Side-chain swaps in a minibinder against a sulfurtransferase

The target was a sulfurtransferase from Hyphomicrobiales, with the sequence: MGGSGTSKHPALIQGQPPEDYAGDVTVDEAWRVLLEDKDSVLIDVRTNAEWSFVGVPDTSALGKELFCIEWQTFPTMNVNEEFTATVAQAVKEAGVSEDANLFFLCRSGVRSRSAAVAMTAVGFKAAHNIAGGFEGDLDEERHRGRSNGWKAAGLPWRQN

The starting minibinder had the sequence: SLLQFLLRIILALIVSLMNDDNLPEATLKTYRAQLRIIKRELPKVEKQMLREAGGDRAERARLKFYFSLADDTIDAIIAFINERIARIRRARQ

Here is the predicted structure of the unmutated complex.
Amino acid sequence: MGGSGTSKHPALIQGQPPEDYAGDVTVDEAWRVLLEDKDSVLIDVRTNAEWSFVGVPDTSALGKELFCIEWQTFPTMNVNEEFTATVAQAVKEAGVSEDANLFFLCRSGVRSRSAAVAMTAVGFKAAHNIAGGFEGDLDEERHRGRSNGWKAAGLPWRQN
Amino acid sequence: SLLQFLLRIILALIVSLMNDDNLPEATLKTYRAQLRIIKRELPKVEKQMLREAGGDRAERARLKFYFSLADDTIDAIIAFINERIARIRRARQ
Repeated sequence: MGGSGTSKHPALIQGQPPEDYAGDVTVDEAWRVLLEDKDSVLIDVRTNAEWSFVGVPDTSALGKELFCIEWQTFPTMNVNEEFTATVAQAVKEAGVSEDANLFFLCRSGVRSRSAAVAMTAVGFKAAHNIAGGFEGDLDEERHRGRSNGWKAAGLPWRQN
Repeated sequence: SLLQFLLRIILALIVSLMNDDNLPEATLKTYRAQLRIIKRELPKVEKQMLREAGGDRAERARLKFYFSLADDTIDAIIAFINERIARIRRARQ
């Protein structure tokens, strides 16, 4: 209606892709592409503690599984040395090519940018970072969820 | 180290909370008290580790990110415990 039709090229916050990953998208752009492109994938790279205690995106309206693969493990925060292999296998088992739009989500965008860079280095051509992540950046009052992020945008999510 | 000790306590609490929906209120209060102590100690550990990193900008950035995530995760666990305690109390009322 008022939005773009089906699109394989998400609108980037940077305007042009950086050298080392496909670029940053807003949460609303990620949602639009996930809804419109059946081959696109959402990958939450937060810790299992975050999934358990903070909450997760609810992808039921998208008809897609949420892929949950930690970039760093809590509480040690060691980088998951199997991350790229684990993502690649999960995407392959879902029948999705290395050309598909991948959208990486973390708390506020830092871990997920690292994840997008790592997947690009192993051959994924459309590995994007979701700017603002699930919870968003801290505002001036040191609160998340007020300026950007999945929750602030009103996108579906659930918690226990 | 002190950090490793605190991390082991947090992990044990997480495993217990994830695996048992029927923990008694007294246990939940004990876990919350432990997490509150850990939350108070984390800034002191962070400050010491930042001093030890000195002018290493990459290491300082890694430490600040780690402690920010840990602090937020502890807050989320405490909120989860508070909601479980509230459910127990409502069921008794």

All structures were computed models, and all binding outcomes were predictions drawn from them rather than measurements.

1. Of the parent sequence and its I14F mutant, the better predicted binder was the parent, which was retained. On binder helix 1, I14 had rested against target F53 and F74. The mutant could not be placed reliably on the target, possibly because a rigid ring needed more room than these aromatic neighbours allowed.

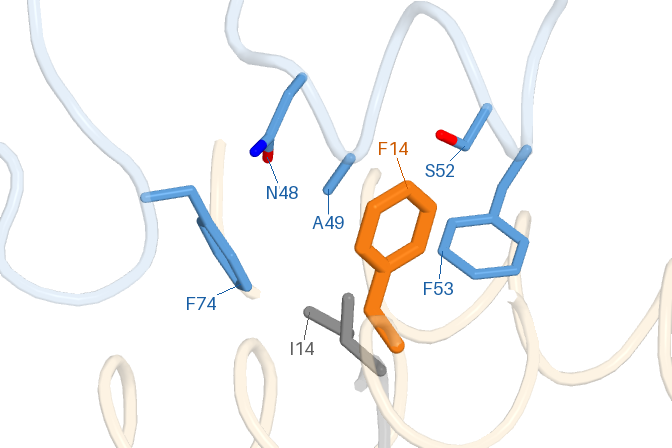
I14F is overlaid on the parent pose near target F53 and F74, with the old side chain gray, the new one orange and target residues blue. These views use one predicted model apiece and draw its polar contacts as dashes; the discussion ignores those that don't recur across predictions.

2. The pair D72E+A76V was predicted to underperform the parent sequence and was dropped. On binder helix 3, D72 had formed salt bridges with target R107 and R144, while A76 had touched target F53. Glutamate kept the charge but lengthened the side chain, and valine added branching. With no dependable model of the complex, neither swap could be singled out.

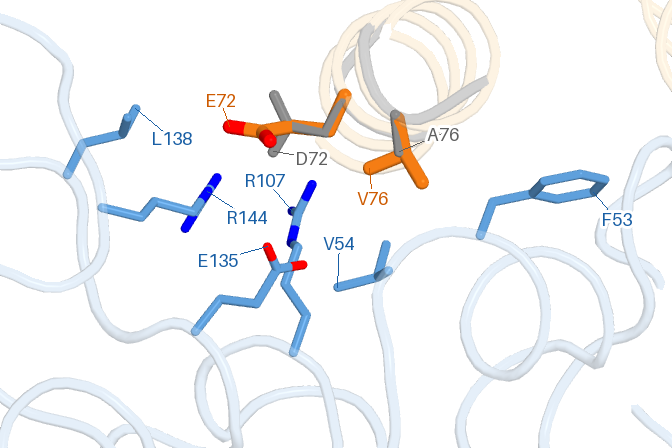
D72E+A76V is overlaid on the parent pose near target F53, V54, R107 and R144.

3. With F65Y+F80E, the binder was expected to hold the target more loosely, so the parent sequence stood. On helix 3, F65 had lain against target V110 and R111, and F80 against target F53. The mutant's binding geometry was uncertain. Placing a charge beside F53 was a plausible cost, although the new hydroxyl at position 65 may also have mattered.

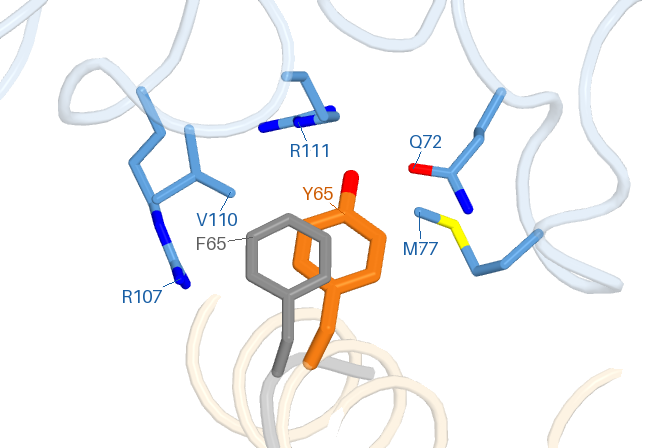
F65Y is overlaid on the parent pose near target Q72, V110 and R111.

4. Relative to the parent sequence, L69Q seemed to disfavor complex formation in the models and was set aside. L69, on helix 3, had nestled among target E50, M77, R107 and R111, whereas no convincing arrangement emerged for glutamine. Despite its charged residues, this site probably preferred a nonpolar partner for the methionine and the arginines' hydrocarbon stems.

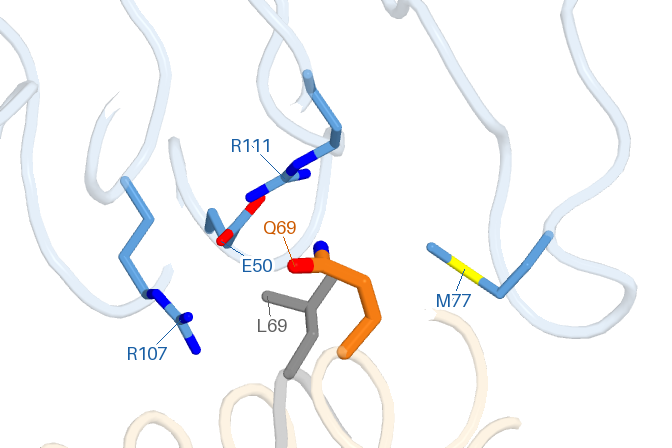
L69Q is shown among target E50, M77, R107 and R111.

5. Within the binding region of helix 3, S68Y+L69Q was computed to disfavor binding and was not kept. Binder S68 had hydrogen-bonded to target R107 through its backbone and side chain, and a long tyrosine was unlikely to reproduce the latter bond. However, the mutant's contacts were unresolved, and L69Q had been unfavorable alone, so the effect of S68Y remained unknown.

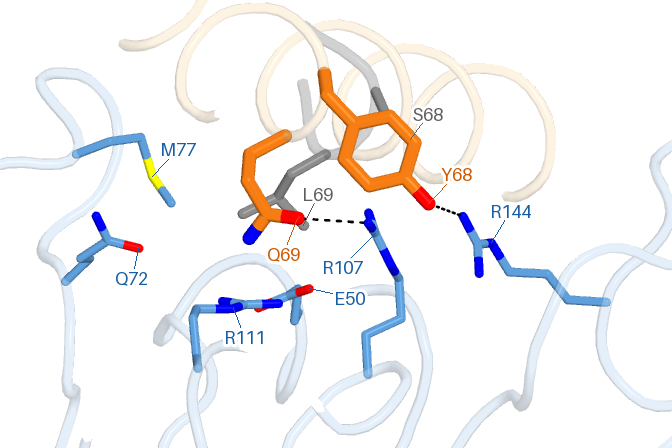
S68Y+L69Q is shown with target E50, M77, R107 and R111.

6. Between the parent sequence and L17W+D72Y, the prediction favored the parent, which stayed in place. L17, on helix 1, had leaned on target F53, and binder D72 had paired with target R107 and R144. No trustworthy complex was obtained. Loss of the negative charge offered a likely explanation, though crowding by tryptophan could not be excluded.

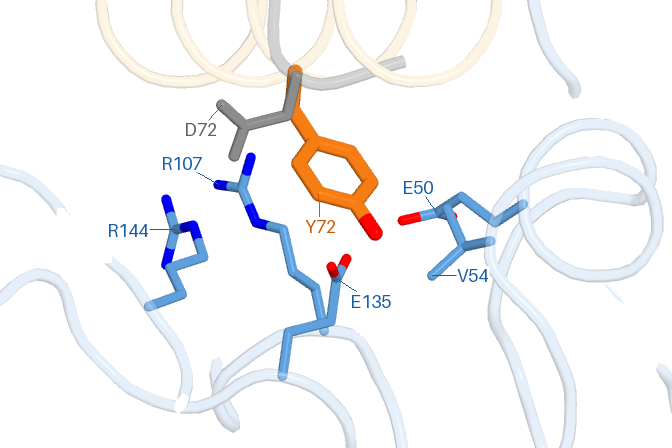
D72Y is overlaid on the parent pose near target E50, R107 and R144.

7. The single swap F80L fell below the parent sequence in predicted binding and was discarded. Binder F80 had met the ring of target F53, but the leucine mutant had no well-defined placement. Since leucine is also hydrophobic, the result suggested that this position needed the reach or flat face of an aromatic ring.

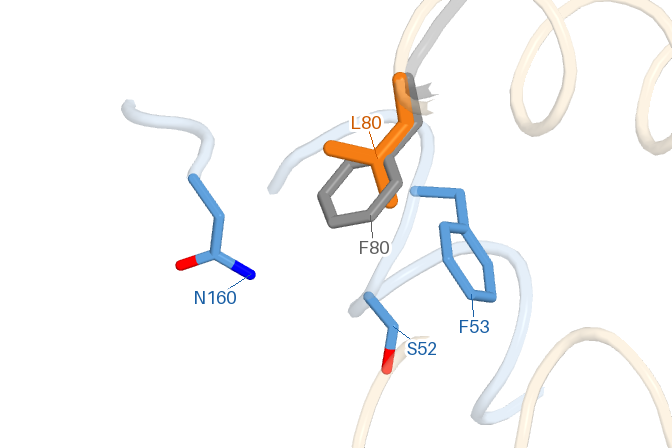
F80L is overlaid on the parent pose near target S52, F53 and N160.

8. Carrying Y66N, the binder was predicted to bind far more tightly, and this mutant became the parent sequence. On helix 3, Y66 had hydrogen-bonded to the backbone of target P75. N66 bonded to target Q72 instead and preserved the contact with target M77. Elsewhere, binder M18 gained target N48, while binder L69 lost target E50. The shorter polar side chain may have let the helix settle more comfortably against the target loop.

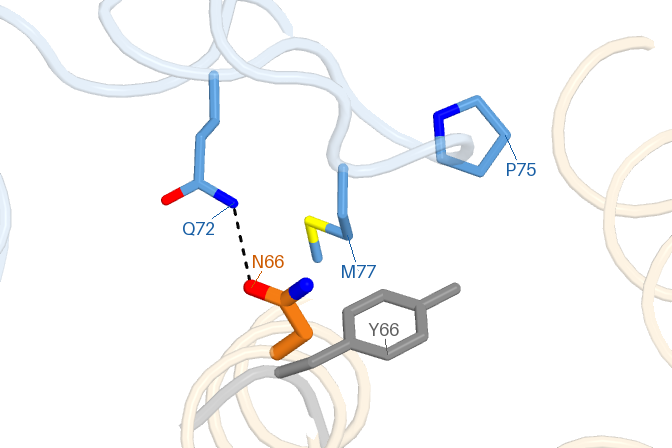
Y66N is shown with target Q72, P75 and M77.

9. Compared with the new parent sequence, I77Y appeared strongly to disfavor the modelled complex and was rejected. Binder I77, on helix 3, had been part of the nonpolar cluster around target F53. The tyrosine's contacts could not be established, but a bulky ring with a polar tip probably fitted this cluster poorly.

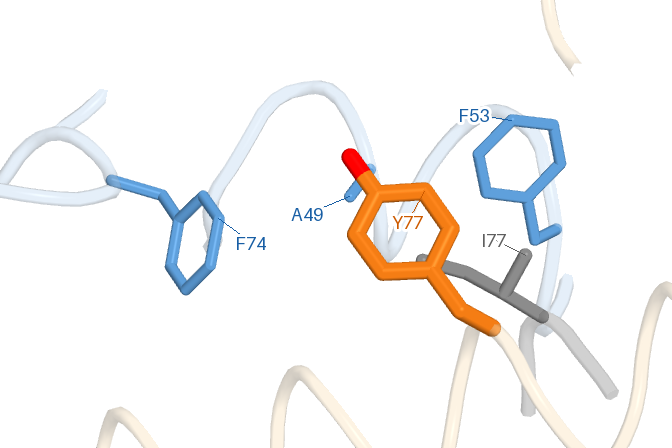
I77Y is shown with target A49, F53 and F74.

10. On helix 3, I77M+E83R favored predicted binding, and both swaps entered the parent sequence. Binder M77 maintained isoleucine's contact with target F53. Whereas E83 had lacked a lasting partner, R83 hydrogen-bonded to the backbone of target F53 and N160. Binder L69 also regained target E50, and binder A70 met target F74. Arginine's reach and ability to donate hydrogen bonds plausibly extended the interface, but its contribution was not separated from that of the flexible methionine.

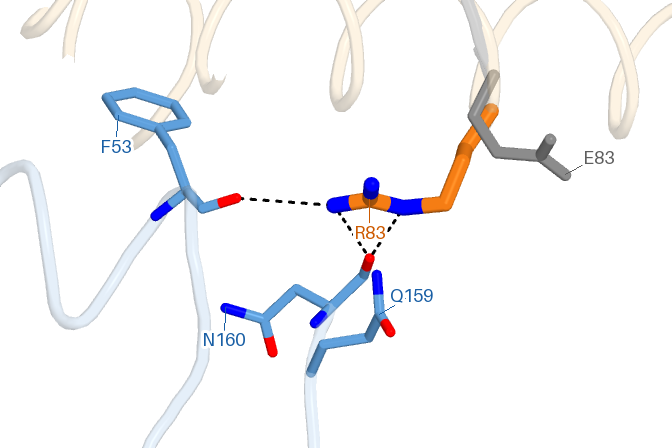
E83R is shown with target F53, Q159 and N160.

11. When L69F+D72E was compared with the parent sequence, neither emerged as the better predicted binder, and the parent was kept. F69 retained leucine's partners and added target T47 and F74, while E72 preserved the salt bridges to target R107 and R144. Possibly offsetting the gains, binder F65 left target V110 and R111 for target M77, and binder N66 lost its bond to target Q72. The tolerance of glutamate here cast some suspicion on A76V in mutant 2.

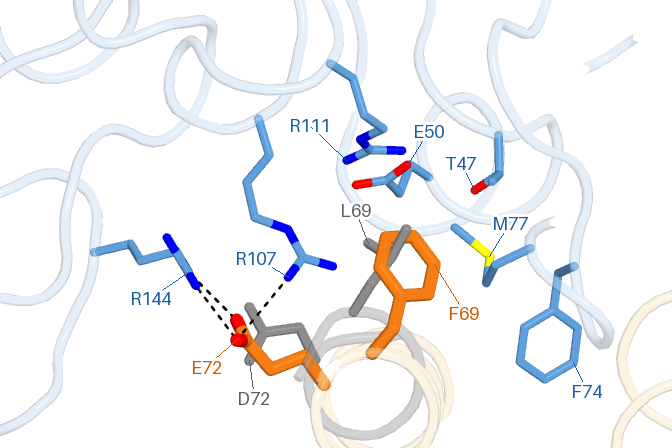
L69F+D72E is shown with target T47, E50, F74, R107 and R144.

12. The combination I14A+A70N was predicted to outperform the parent sequence and replaced it. Though smaller than isoleucine, A14 still touched target F53 and F74. On helix 3, position 70 exchanged its contact with target F74 for one with target M77 and a hydrogen bond to the backbone of target P75. Binder L11 gained target F74 and binder M18 gained target A49, while binder L69 lost target E50. A closer approach of helix 1, the new hydrogen bond, or both may have been responsible.

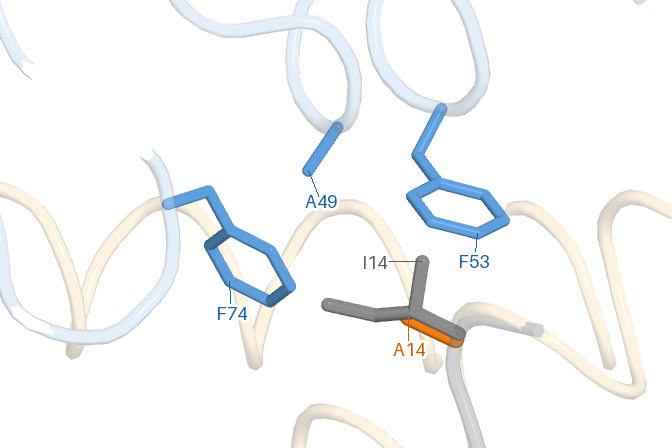
I14A is shown with target A49, F53 and F74.

13. With D20N+V45I, the binder was expected to bind about as well as the parent sequence, and neither swap was adopted. Position 20 lay in a binder loop and position 45 on helix 2. Neither engaged the target persistently before or after the change, consistent with the neutral result.

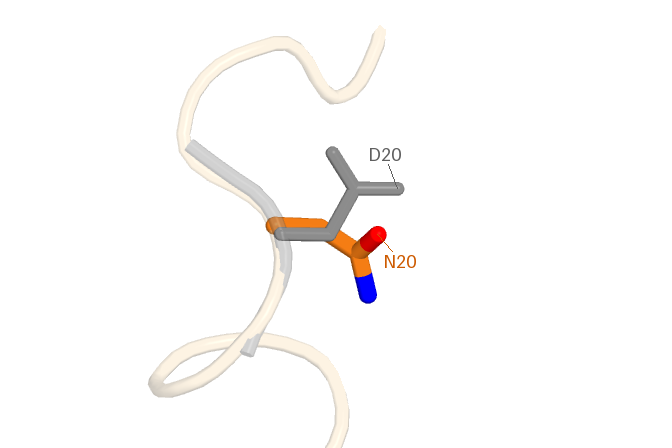
D20N is shown with no target residue near enough to be drawn.

14. Relative to the parent sequence, L7F seemed to leave predicted complex formation essentially unaffected, so leucine remained. On helix 1, F7 kept leucine's contact with target P75 and reached target T76, but binder L11 and A14 both lost target F74. The larger ring apparently redistributed the packing without improving it.

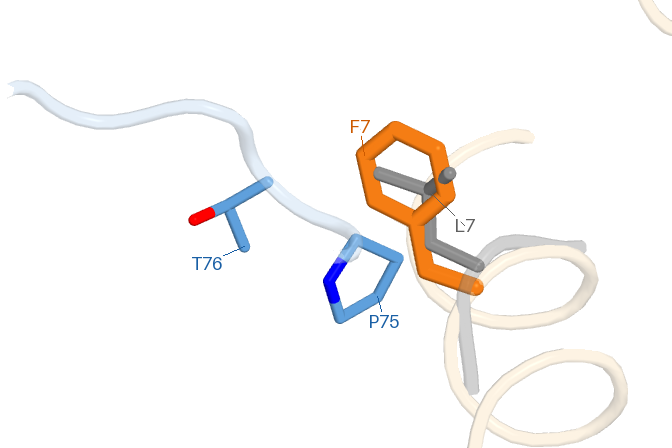
L7F is shown with target P75 and T76.

15. Within the binding region, L69W+F80I was computed to disfavor binding severely and was abandoned. W69 gained target T47 and E50 but lost R111, while I80 kept target F53 but lost N160. Binder F65 also parted from target V110, and the hydrogen bonds from binder N66 to target Q72 and from the binder S68 backbone to target R107 disappeared. Tryptophan may have displaced its neighbours, although the F80L result suggested that removing the ring at position 80 also contributed.

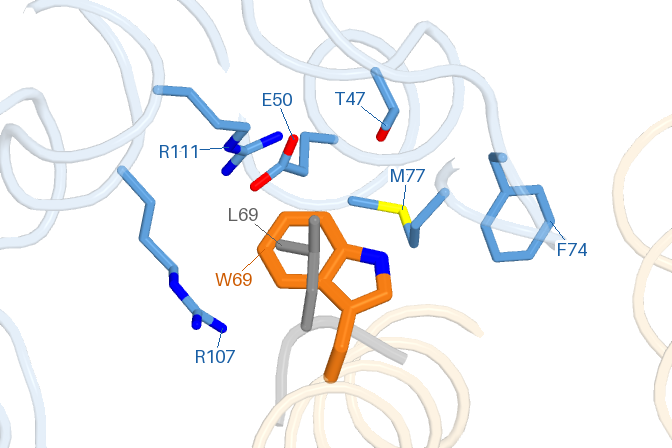
L69W is shown with target T47, E50, M77, R107 and R111.

16. Of the parent sequence and I10L+F65H, neither was predicted to bind appreciably better, and the parent stood. On helix 1, L10 touched target F74 as isoleucine had. H65 stayed against target V110, gave up target R111 and hydrogen-bonded to target Q72, so a polar contact may have compensated for lost packing.

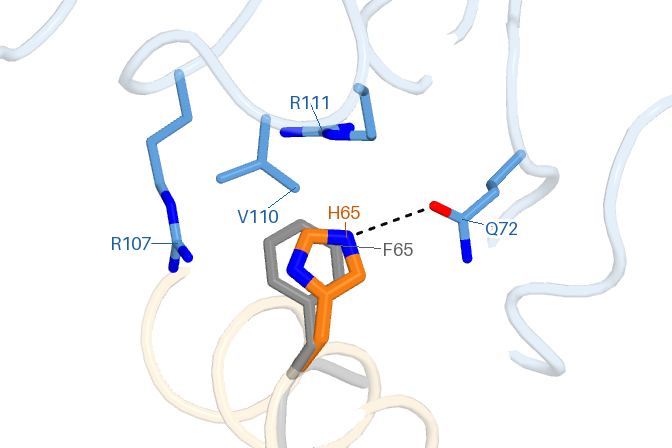
F65H is shown with target Q72, R107, V110 and R111.

The best design overall carried I14A+Y66N+A70N+I77M+E83R and was predicted to bind far better than the start, through a confidently modelled interface. Its sequence was: SLLQFLLRIILALAVSLMNDDNLPEATLKTYRAQLRIIKRELPKVEKQMLREAGGDRAERARLKFNFSLNDDTIDAMIAFINRRIARIRRARQ

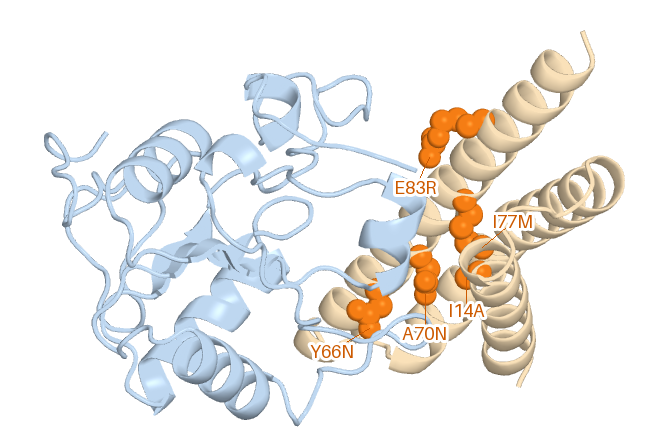
The final complex is shown with the target pale blue, the binder pale orange and the side chains that differ from the start as orange spheres.

The predictions favored a nonpolar binder face around target F53, F74 and P75, built from L7, L10's counterpart I10, L11, A14, L17 and M18 on helix 1, with T73, A76, M77 and F80 on helix 3. Binder positions 14 and 77 suited nonaromatic side chains, whereas position 80 fared best with phenylalanine. Beside target M77, R107 and R111, binder position 69 suited leucine and tolerated phenylalanine in a paired swap.

Around this core, the models favored specific polar partners: asparagine at binder position 66 for target Q72, the one large gain traced to a single swap, along with serine at 68 for target R107 and an acidic residue at 72 for target R107 and R144. Binder N70 and R83 bonded to the target backbone, though each arrived with another swap. The predictions argued against phenylalanine at 14, glutamine at 69, tyrosine at 77 and leucine at 80. Less certainly, because the evidence came from pairs, they also discouraged tryptophan at 69, valine at 76 and removal of the charge at 72.